# Fitting a helical minibinder to a bacterial FMN reductase

The target is a bacterial FMN reductase: MTNSSPRILGIGGGTRPGSSAERYLQLALSAAEKAGATTTFLGAHSLRLPLYEPSAAADGAAQQLVEELRRADGIIIASPGYHGTVSGFMKNALDYAEETRSDKRPYFSERAVGCMAVAGGWQAAVGTMASLREIVHALRGWPTPMGVAINISEAPLDSVGACQSTSVVQQIQLMASQVVEFANLSTHRQL

The starting design is a minibinder of 63 residues: GAEELAKKVAERAKKLPEEDQAYVALVAKRYANEAKDKYPGDEEAQAEYVLKQVDEIVEDYEQ

In silico complex, binder last:
């Protein structure tokens, strides 16, 4: 039996608040909560960080990001697709994981990572998704089997943020459940 | 408490288009839930956490 809900960190968006990536991430975090997790959201306002430099002093938002990476039992990342890969904004935020290199759980070690890619076409969405999984592997994370590549022209959000595609909603729900399930197993190793 | 915090959030977002006001309200509710975990039993600290996040979001919209 567990003593607490797993903590799932959501990182997402572009440089502007309320981007499509942020809004799809909200759906994923809601799905994780329904699966029994507590969630933390870091959007554009939280990820507006200086270009990453090792050994530079880290204050404010950078400290928040690093602290939340340390606390997370699982992670969901939603990136827009720009020029064939994740956005530079997202990649810069992910580079801050280097600050955990000496931790007991460095980078994304021991955590499942749900990957979401959001783009205006299939080629960009799928390519960005593939890149995101490679980054997660390089950071020693466990990408969930369900990753969600979203072509926004075929899965639009309405004015209140509901996704009009039943298929995308079901994929988001499955991905979030895989993250939460892994987090529950990894936090309850000794019963 | 929660009713007063929601009013302060709505006031901060009032100049935004209605779609963006709805998004700010959604995110603020998420941060209120986070704040209960971060600052258990300290409603003043919880409200300050939520409003700090909302102010930063609104500032980003206005830039």
């Amino acid at each position: 039996m567990t003593n607490s809900s797993p903590r799932i960190l959501g990182i997402g968006g572009g440089t502007r608040p309320g981007s499509s990536a942020e809004r799809y991430l909200q759906l994923a975090l809601s799905a994780a909560e329904k699966a029994g997790a507590t969630t933390t959201f870091l959007g554009a306002h939280s990820l507006r960080l200086p270009l990453y430099e090792p050994s530079a002093a880290a204050d404010g938002a950078a400290q928040q990001l690093v602290e939340e990476l340390r606390r997370a039992d699982g992670i969901i990342i939603a990136s827009p697709g720009y020029h064939g890969t994740v956005s530079g904004f997202m990649k810069n935020a992910l580079d801050y994981a280097e600050e955990t290199r000496s931790d007991k759980r460095p980078y994304f070690s021991e955590r499942a990572v749900g990957c979401m890619a959001v783009a205006g076409g299939w080629q960009a969405a799928v390519g960005t998704m593939a890149s995101l999984r490679e980054i997660v592997h390089a950071l020693r994370g466990w990408p969930t089997p369900m990753g969600v590549a979203i072509n926004i022209s075929e899965a639009p959000l309405d004015s209140v943020g509901a996704c009009q595609s039943t298929s995308v909603v079901q994929q988001i729900q499955l991905m979030a459940s895989q993250v939460v399930e892994f987090a529950n197993l990894s936090t309850h190793r000794q019963l | 408490g929660a009713e007063e915090l929601a009013k302060k959030v709505a006031e901060r977002a009032k100049k935004l288009p209605e779609e963006d006001q709805a998004y700010v309200a959604l995110v603020a509710k998420r941060y209120a839930n986070e704040a209960k975990d971060k600052y258990p039993g300290d409603e003043e600290a919880q409200a300050e956490y939520v409003l700090k996040q909302v102010d930063e979001i609104v500032e980003d919209y206005e830039q």

The binder meets the site with its second and third helices. Helix 2 lies against the target helix running from E22 to E33 and the strand containing T39, T40 and F41, then reaches a charged patch formed by the target's R7, E68 and R71. Helix 3 faces the target's P17 loop, H45 and R48.

All structures and effects on binding here are computed, and none has been tested experimentally. Each trial makes one mutation in the parent sequence, meaning the best design up to that point.

## The middle of helix 2

The first trial is R30H. Binder R30 hydrogen bonds to the target's Q26, S30 and T39, rests against L29 and F41, and forms a salt bridge with E33. Predicted affinity decreases sharply, so the arginine stays. Histidine still touches target L29 and the strand, and it keeps the bond to T39, but the links to Q26, S30 and E33 disappear. It probably lacks the reach, charge and multiple hydrogen bond donors that let arginine tie the target's helix and strand together.

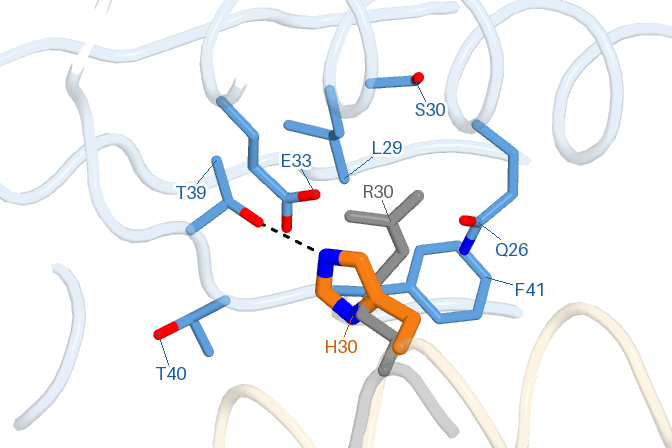
R30H near target Q26, S30, E33, T39 and F41, with the old side chain in gray, the new one in orange and target residues in blue. The close-ups each come from a single predicted structure, whose polar contacts are dashed; the discussion ignores those that don't recur across predictions.

## Helix 3 beside P17 and H45

I57M changes a binder isoleucine that sits against target H45. The modelled interaction gets stronger, and M57 becomes part of the parent sequence. Methionine contacts target P17 instead, perhaps because its longer, unbranched chain can reach the nonpolar proline ring. Nearby, binder D60 gains a hydrogen bond to the backbone of target H45, while binder Y31 loses its bonds to target F41 and H45.

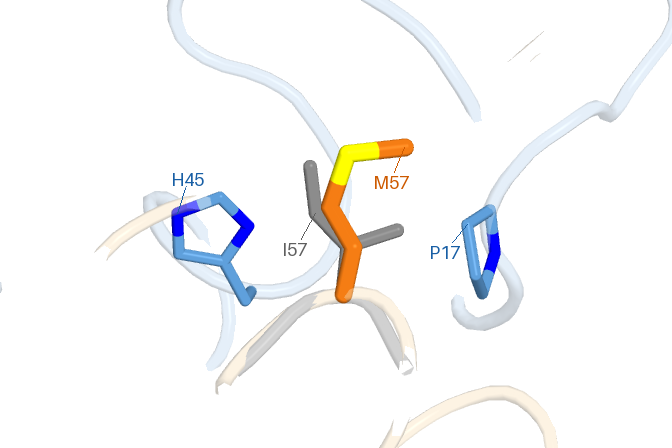
I57M with target P17 and H45.

One turn along, Y61R replaces a binder tyrosine that leans on target P17. This variant comes out behind in the prediction and is dropped. Arginine still touches P17 and even hydrogen bonds to its backbone, but binder D60 loses contact with target H45, and binder K38 loses its salt bridge to target E68. A flexible, charged side chain may be a poorer partner for proline than a mostly nonpolar one.

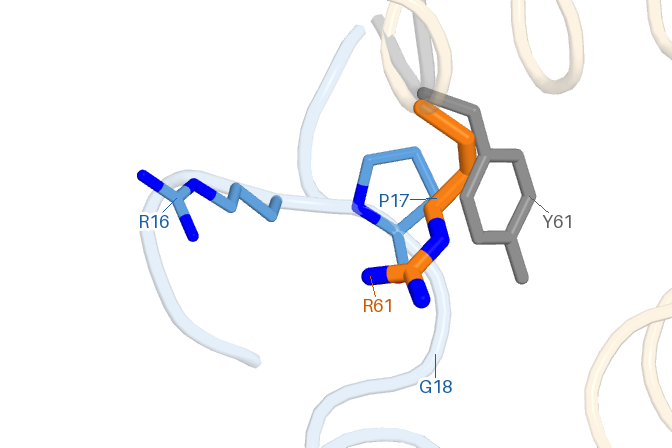
Y61R beside target R16, P17 and G18.

## Tyrosines on both helices

Y23S alters a binder residue that lies across target G18, E22, R23 and Q26 and hydrogen bonds to E22 and Q26. The modelled interface deteriorates badly, and the parent sequence stands. The serine variant cannot be placed reliably on the target, so its contacts are unknown. Serine has a hydroxyl too, but presumably it is too small to cover the same surface or reach the same partners.

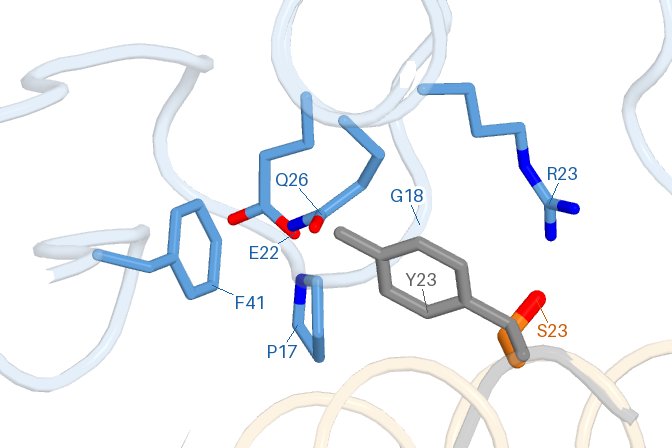
Y23S, overlaid on the parent's pose, with target G18, E22, R23 and Q26.

Y31S makes the same substitution at a binder tyrosine that now touches only target F41. Predicted affinity decreases, and Y31 is retained. Serine makes no lasting contact with the target, and binder Y23 and Q53 lose their hydrogen bonds to target Q26 and H45, respectively. The likely cost is the loss of an aromatic neighbor for the phenylalanine.

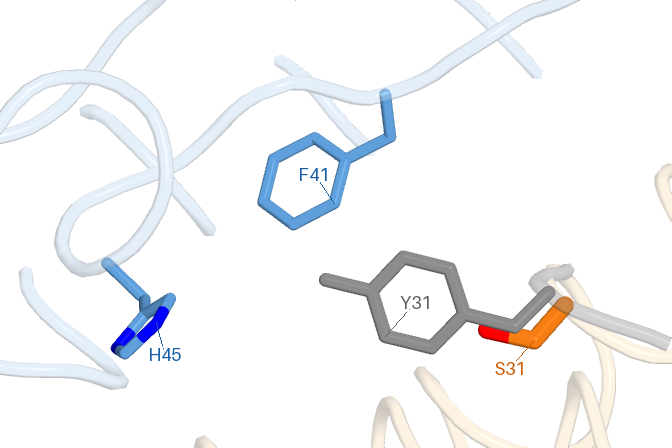
Y31S with target F41 and H45.

Y61I returns to the binder tyrosine beside target P17. The prediction is essentially unchanged, so the parent keeps Y61. Isoleucine maintains the proline contact, while the hydrogen bonds around target H45 reshuffle. Together with the arginine result, this suggests that nonpolar surface matters more here than an aromatic ring.

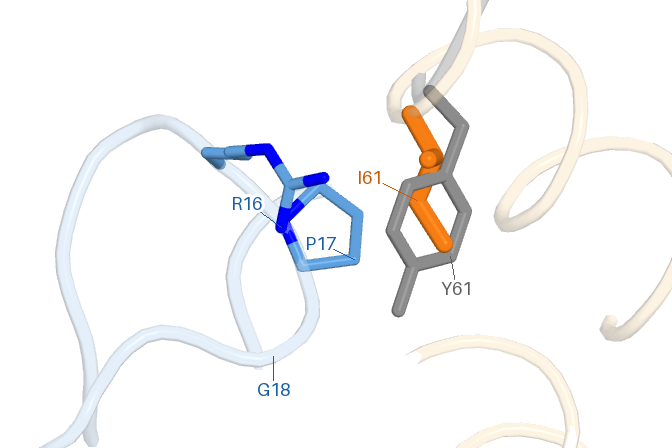
Y61I beside target R16, P17 and G18.

Y23V puts valine in place of the binder tyrosine spanning target G18, E22, R23 and Q26. The variant falls far behind in the prediction and is discarded. Once again, no dependable binding pose emerges. Neither a small polar residue nor a small hydrophobic one stands in for tyrosine, which points to its size, its long-reaching hydroxyl, or both.

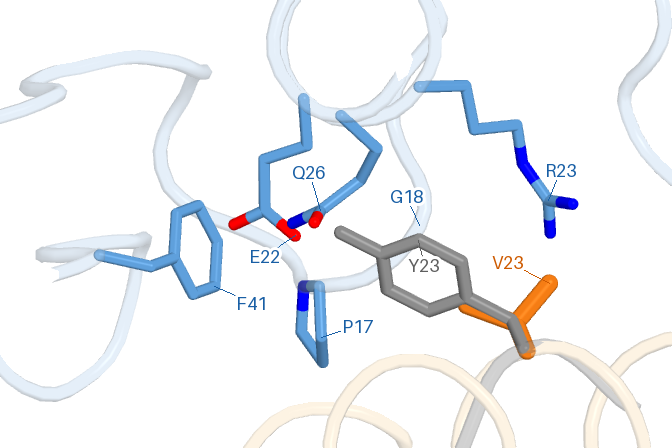
Y23V, overlaid on the parent's pose, with target G18, E22, R23 and Q26.

## Around target Q26 and H45

L26Q changes a binder leucine that rests against the target's Q26. Predicted affinity holds about level, and the mutation is not adopted. The new glutamine only grazes target Q26 and V160. Since that weakened contact costs so little, the leucine probably contributes only modestly.

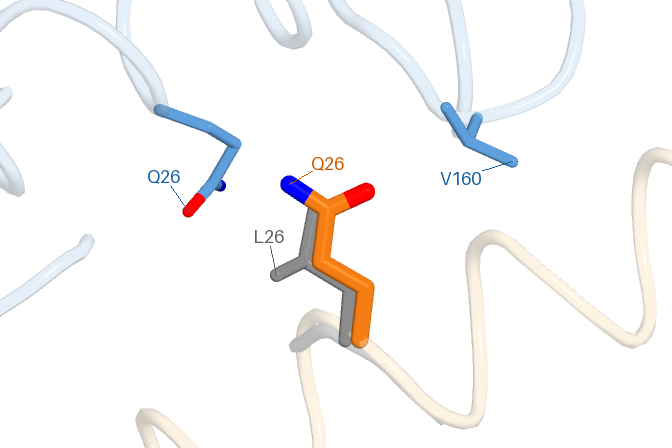
L26Q with target Q26 and V160.

In Q53E, a binder glutamine that hydrogen bonds to target H45 becomes glutamate. The modelled interaction is about as strong as before, and Q53 remains. Glutamate has nearly the same shape and makes a hydrogen bond to the same histidine, with no evident benefit from its charge.

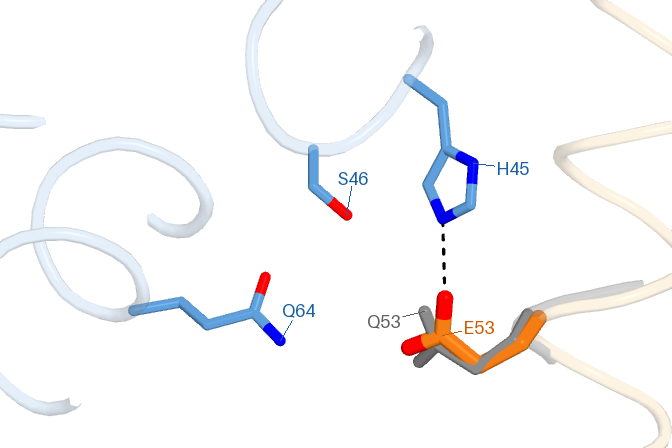
Q53E with target H45, S46 and Q64.

## Along the F41 strand

E34K reverses the charge of a binder glutamate that touches target T40 and hydrogen bonds to the backbone of F41. The modelled interaction gets weaker, so E34 stays. Lysine leaves the strand for a salt bridge with target E68, close to the like-charged R71. Meanwhile, binder D37 and K38 lose their salt bridges to target R7 and E68. Lysine cannot accept a hydrogen bond from the backbone, and its new pairing seems merely to displace an existing one.

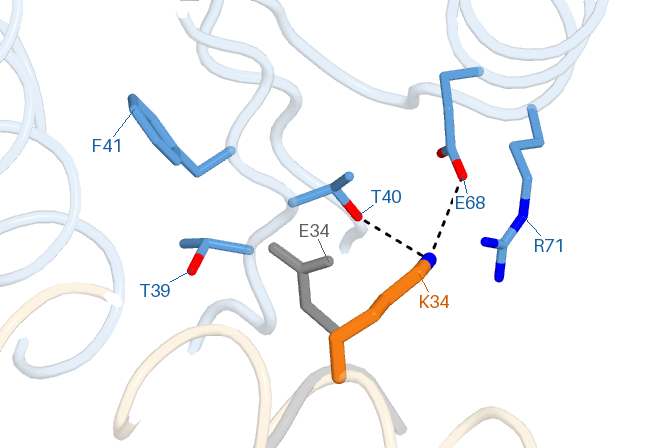
E34K with target T40, F41, E68 and R71.

Y31E places an acid where the binder's tyrosine meets target F41. Predicted affinity goes down, and the mutation is set aside. Glutamate makes only marginal contact with the ring. Binder E34 trades its bond to the F41 backbone for one to target T40, and binder D37 loses its salt bridge to target R71. As with serine, the inference is that a polar replacement leaves F41 poorly covered.

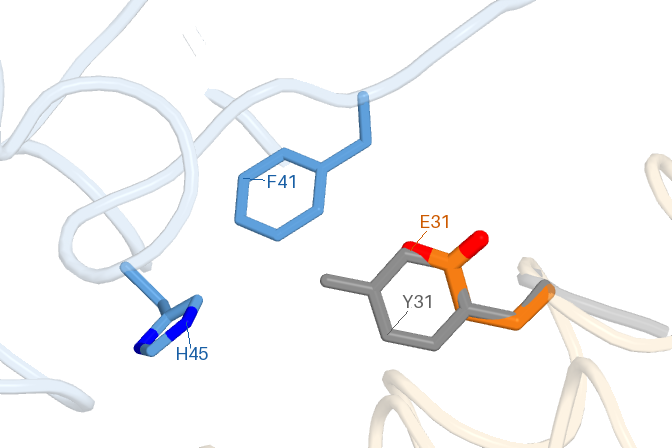
Y31E with target F41 and H45.

V27Y changes another binder residue in contact with target F41, this time a valine. The modelled interaction becomes much weaker, and the parent sequence is unchanged. Tyrosine still touches F41, but binder E19 loses its salt bridge to target R23, and the bonds to H45 rearrange. These changes do not clearly explain so large a drop, though the ring may be too bulky for the space between binder Y23 and Y31.

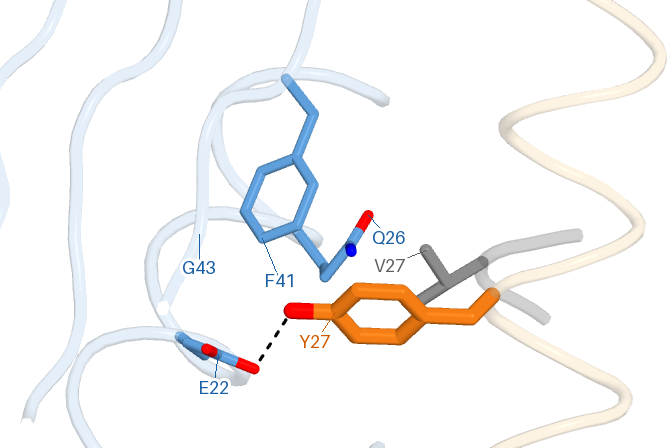
V27Y with target E22, Q26, F41 and G43.

## Back to H45 and Q26

Q53H revisits the binder glutamine that hydrogen bonds to target H45. Predicted affinity increases, and H53 joins M57 in the parent sequence. The histidine gives up that bond and only brushes target Q64. Binder D60 switches its hydrogen bond from the backbone of H45 to the side chain, and binder E19 picks up a contact with target S159. The same D60 switch occurs in variants that fare worse, so the contacts leave this gain largely unexplained.

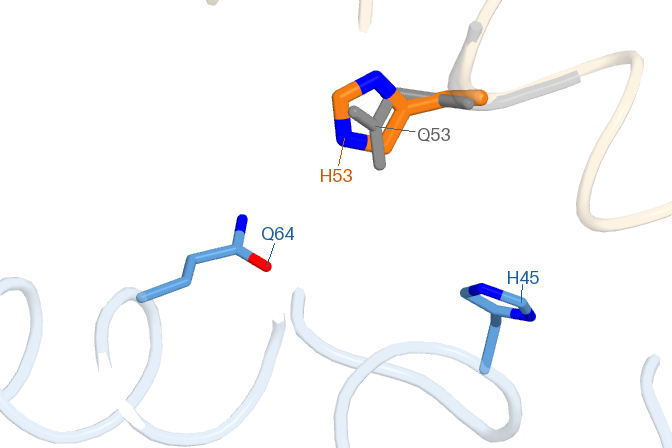
Q53H with target H45 and Q64.

L26V shortens the binder leucine next to target Q26. It makes little difference to the prediction, and L26 is kept. Valine preserves the contact, although binder K38 loses its salt bridge to target E68. Like the glutamine trial, this suggests that position 26 is forgiving.

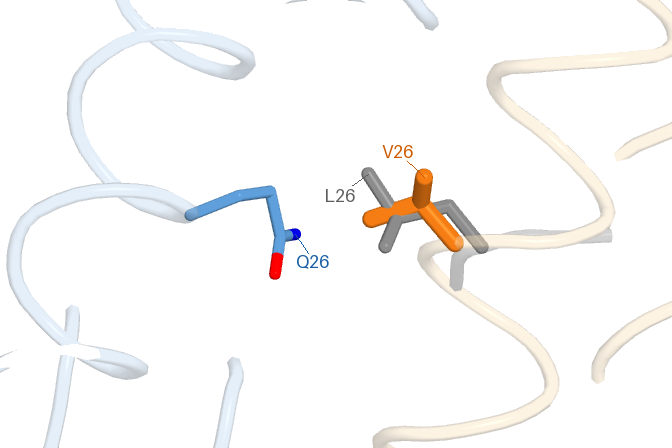
L26V with target Q26.

## The strand and the charged patch

E34L substitutes leucine for the binder glutamate that meets target T40 and the F41 backbone. Predicted affinity drops steeply, and the glutamate is retained. Leucine lies against target E33 instead, while binder Y23 and L26 lose their packing with target E22 and Q26, respectively, suggesting that the helix has shifted. Lysine and leucine both forfeit the backbone hydrogen bond, which may be what holds this part of the binder in register.

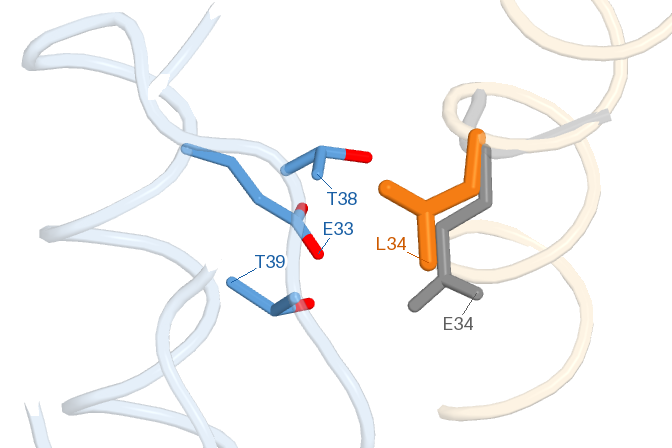
E34L, with the parent overlaid on the new pose, near target E33, T38 and T39.

K38E reverses a binder charge that pairs with target E68 while sitting near the positive R71. The variant comes out roughly even in the prediction and is not carried forward. Glutamate pairs with R71 and sits near the negative E68, apparently exchanging one mix of attraction and repulsion for another. Binder D37 also loses its bridge to R71, and binder E19 its contact with target S159.

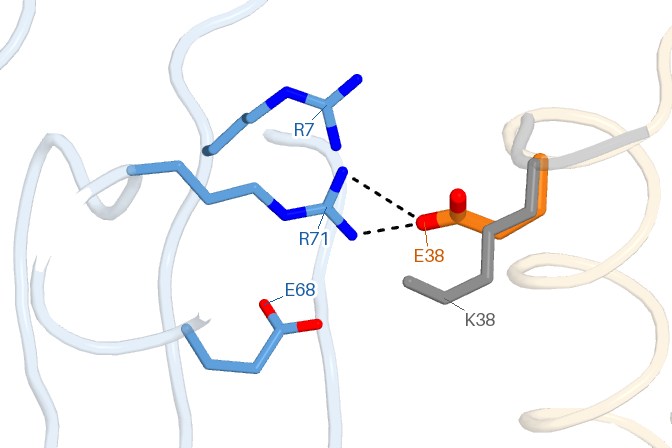
K38E with target R7, E68 and R71.

## The whole interface

The best design carries Q53H/I57M. It comes out far ahead of the starting design in the prediction, with a confidently modelled interface.

Its sequence is: GAEELAKKVAERAKKLPEEDQAYVALVAKRYANEAKDKYPGDEEAQAEYVLKHVDEMVEDYEQ

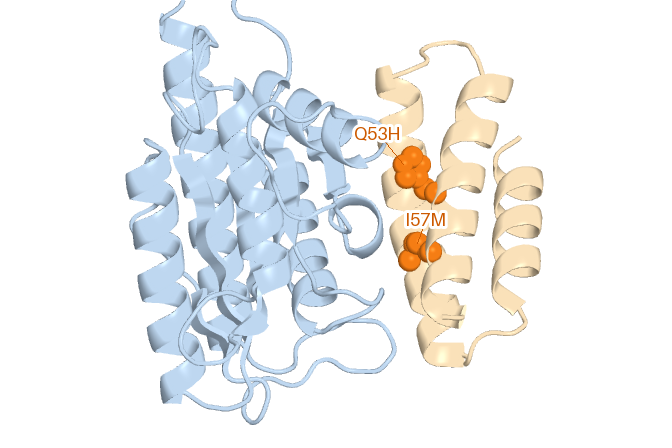
The final complex, with the target in pale blue, the binder in pale orange and the side chains at Q53H and I57M as orange spheres.

The predictions favor a binder anchored through helix 2. Tyrosine at position 23 covers the target surface from G18 to Q26, arginine at 30 links the target's helix and strand, and glutamate at 34 bonds to the strand's backbone. Target F41 is best served by a compact valine at binder position 27 and an aromatic ring at 31. The changes to avoid are shrinking 23 or 30, putting a bulky ring at 27, making 31 small or acidic, and removing the hydrogen bond acceptor at 34.

On helix 3, the predictions favor nonpolar contact with target P17, from methionine at 57 and tyrosine or isoleucine, rather than arginine, at 61. Histidine is preferred at 53, for reasons that remain unclear. Position 26 tolerates both substitutions tried, and 38 accepts either charge. Binder E19, D20, D37 and D60 form salt bridges with target arginines in the final model, but they were never varied, so their importance is untested.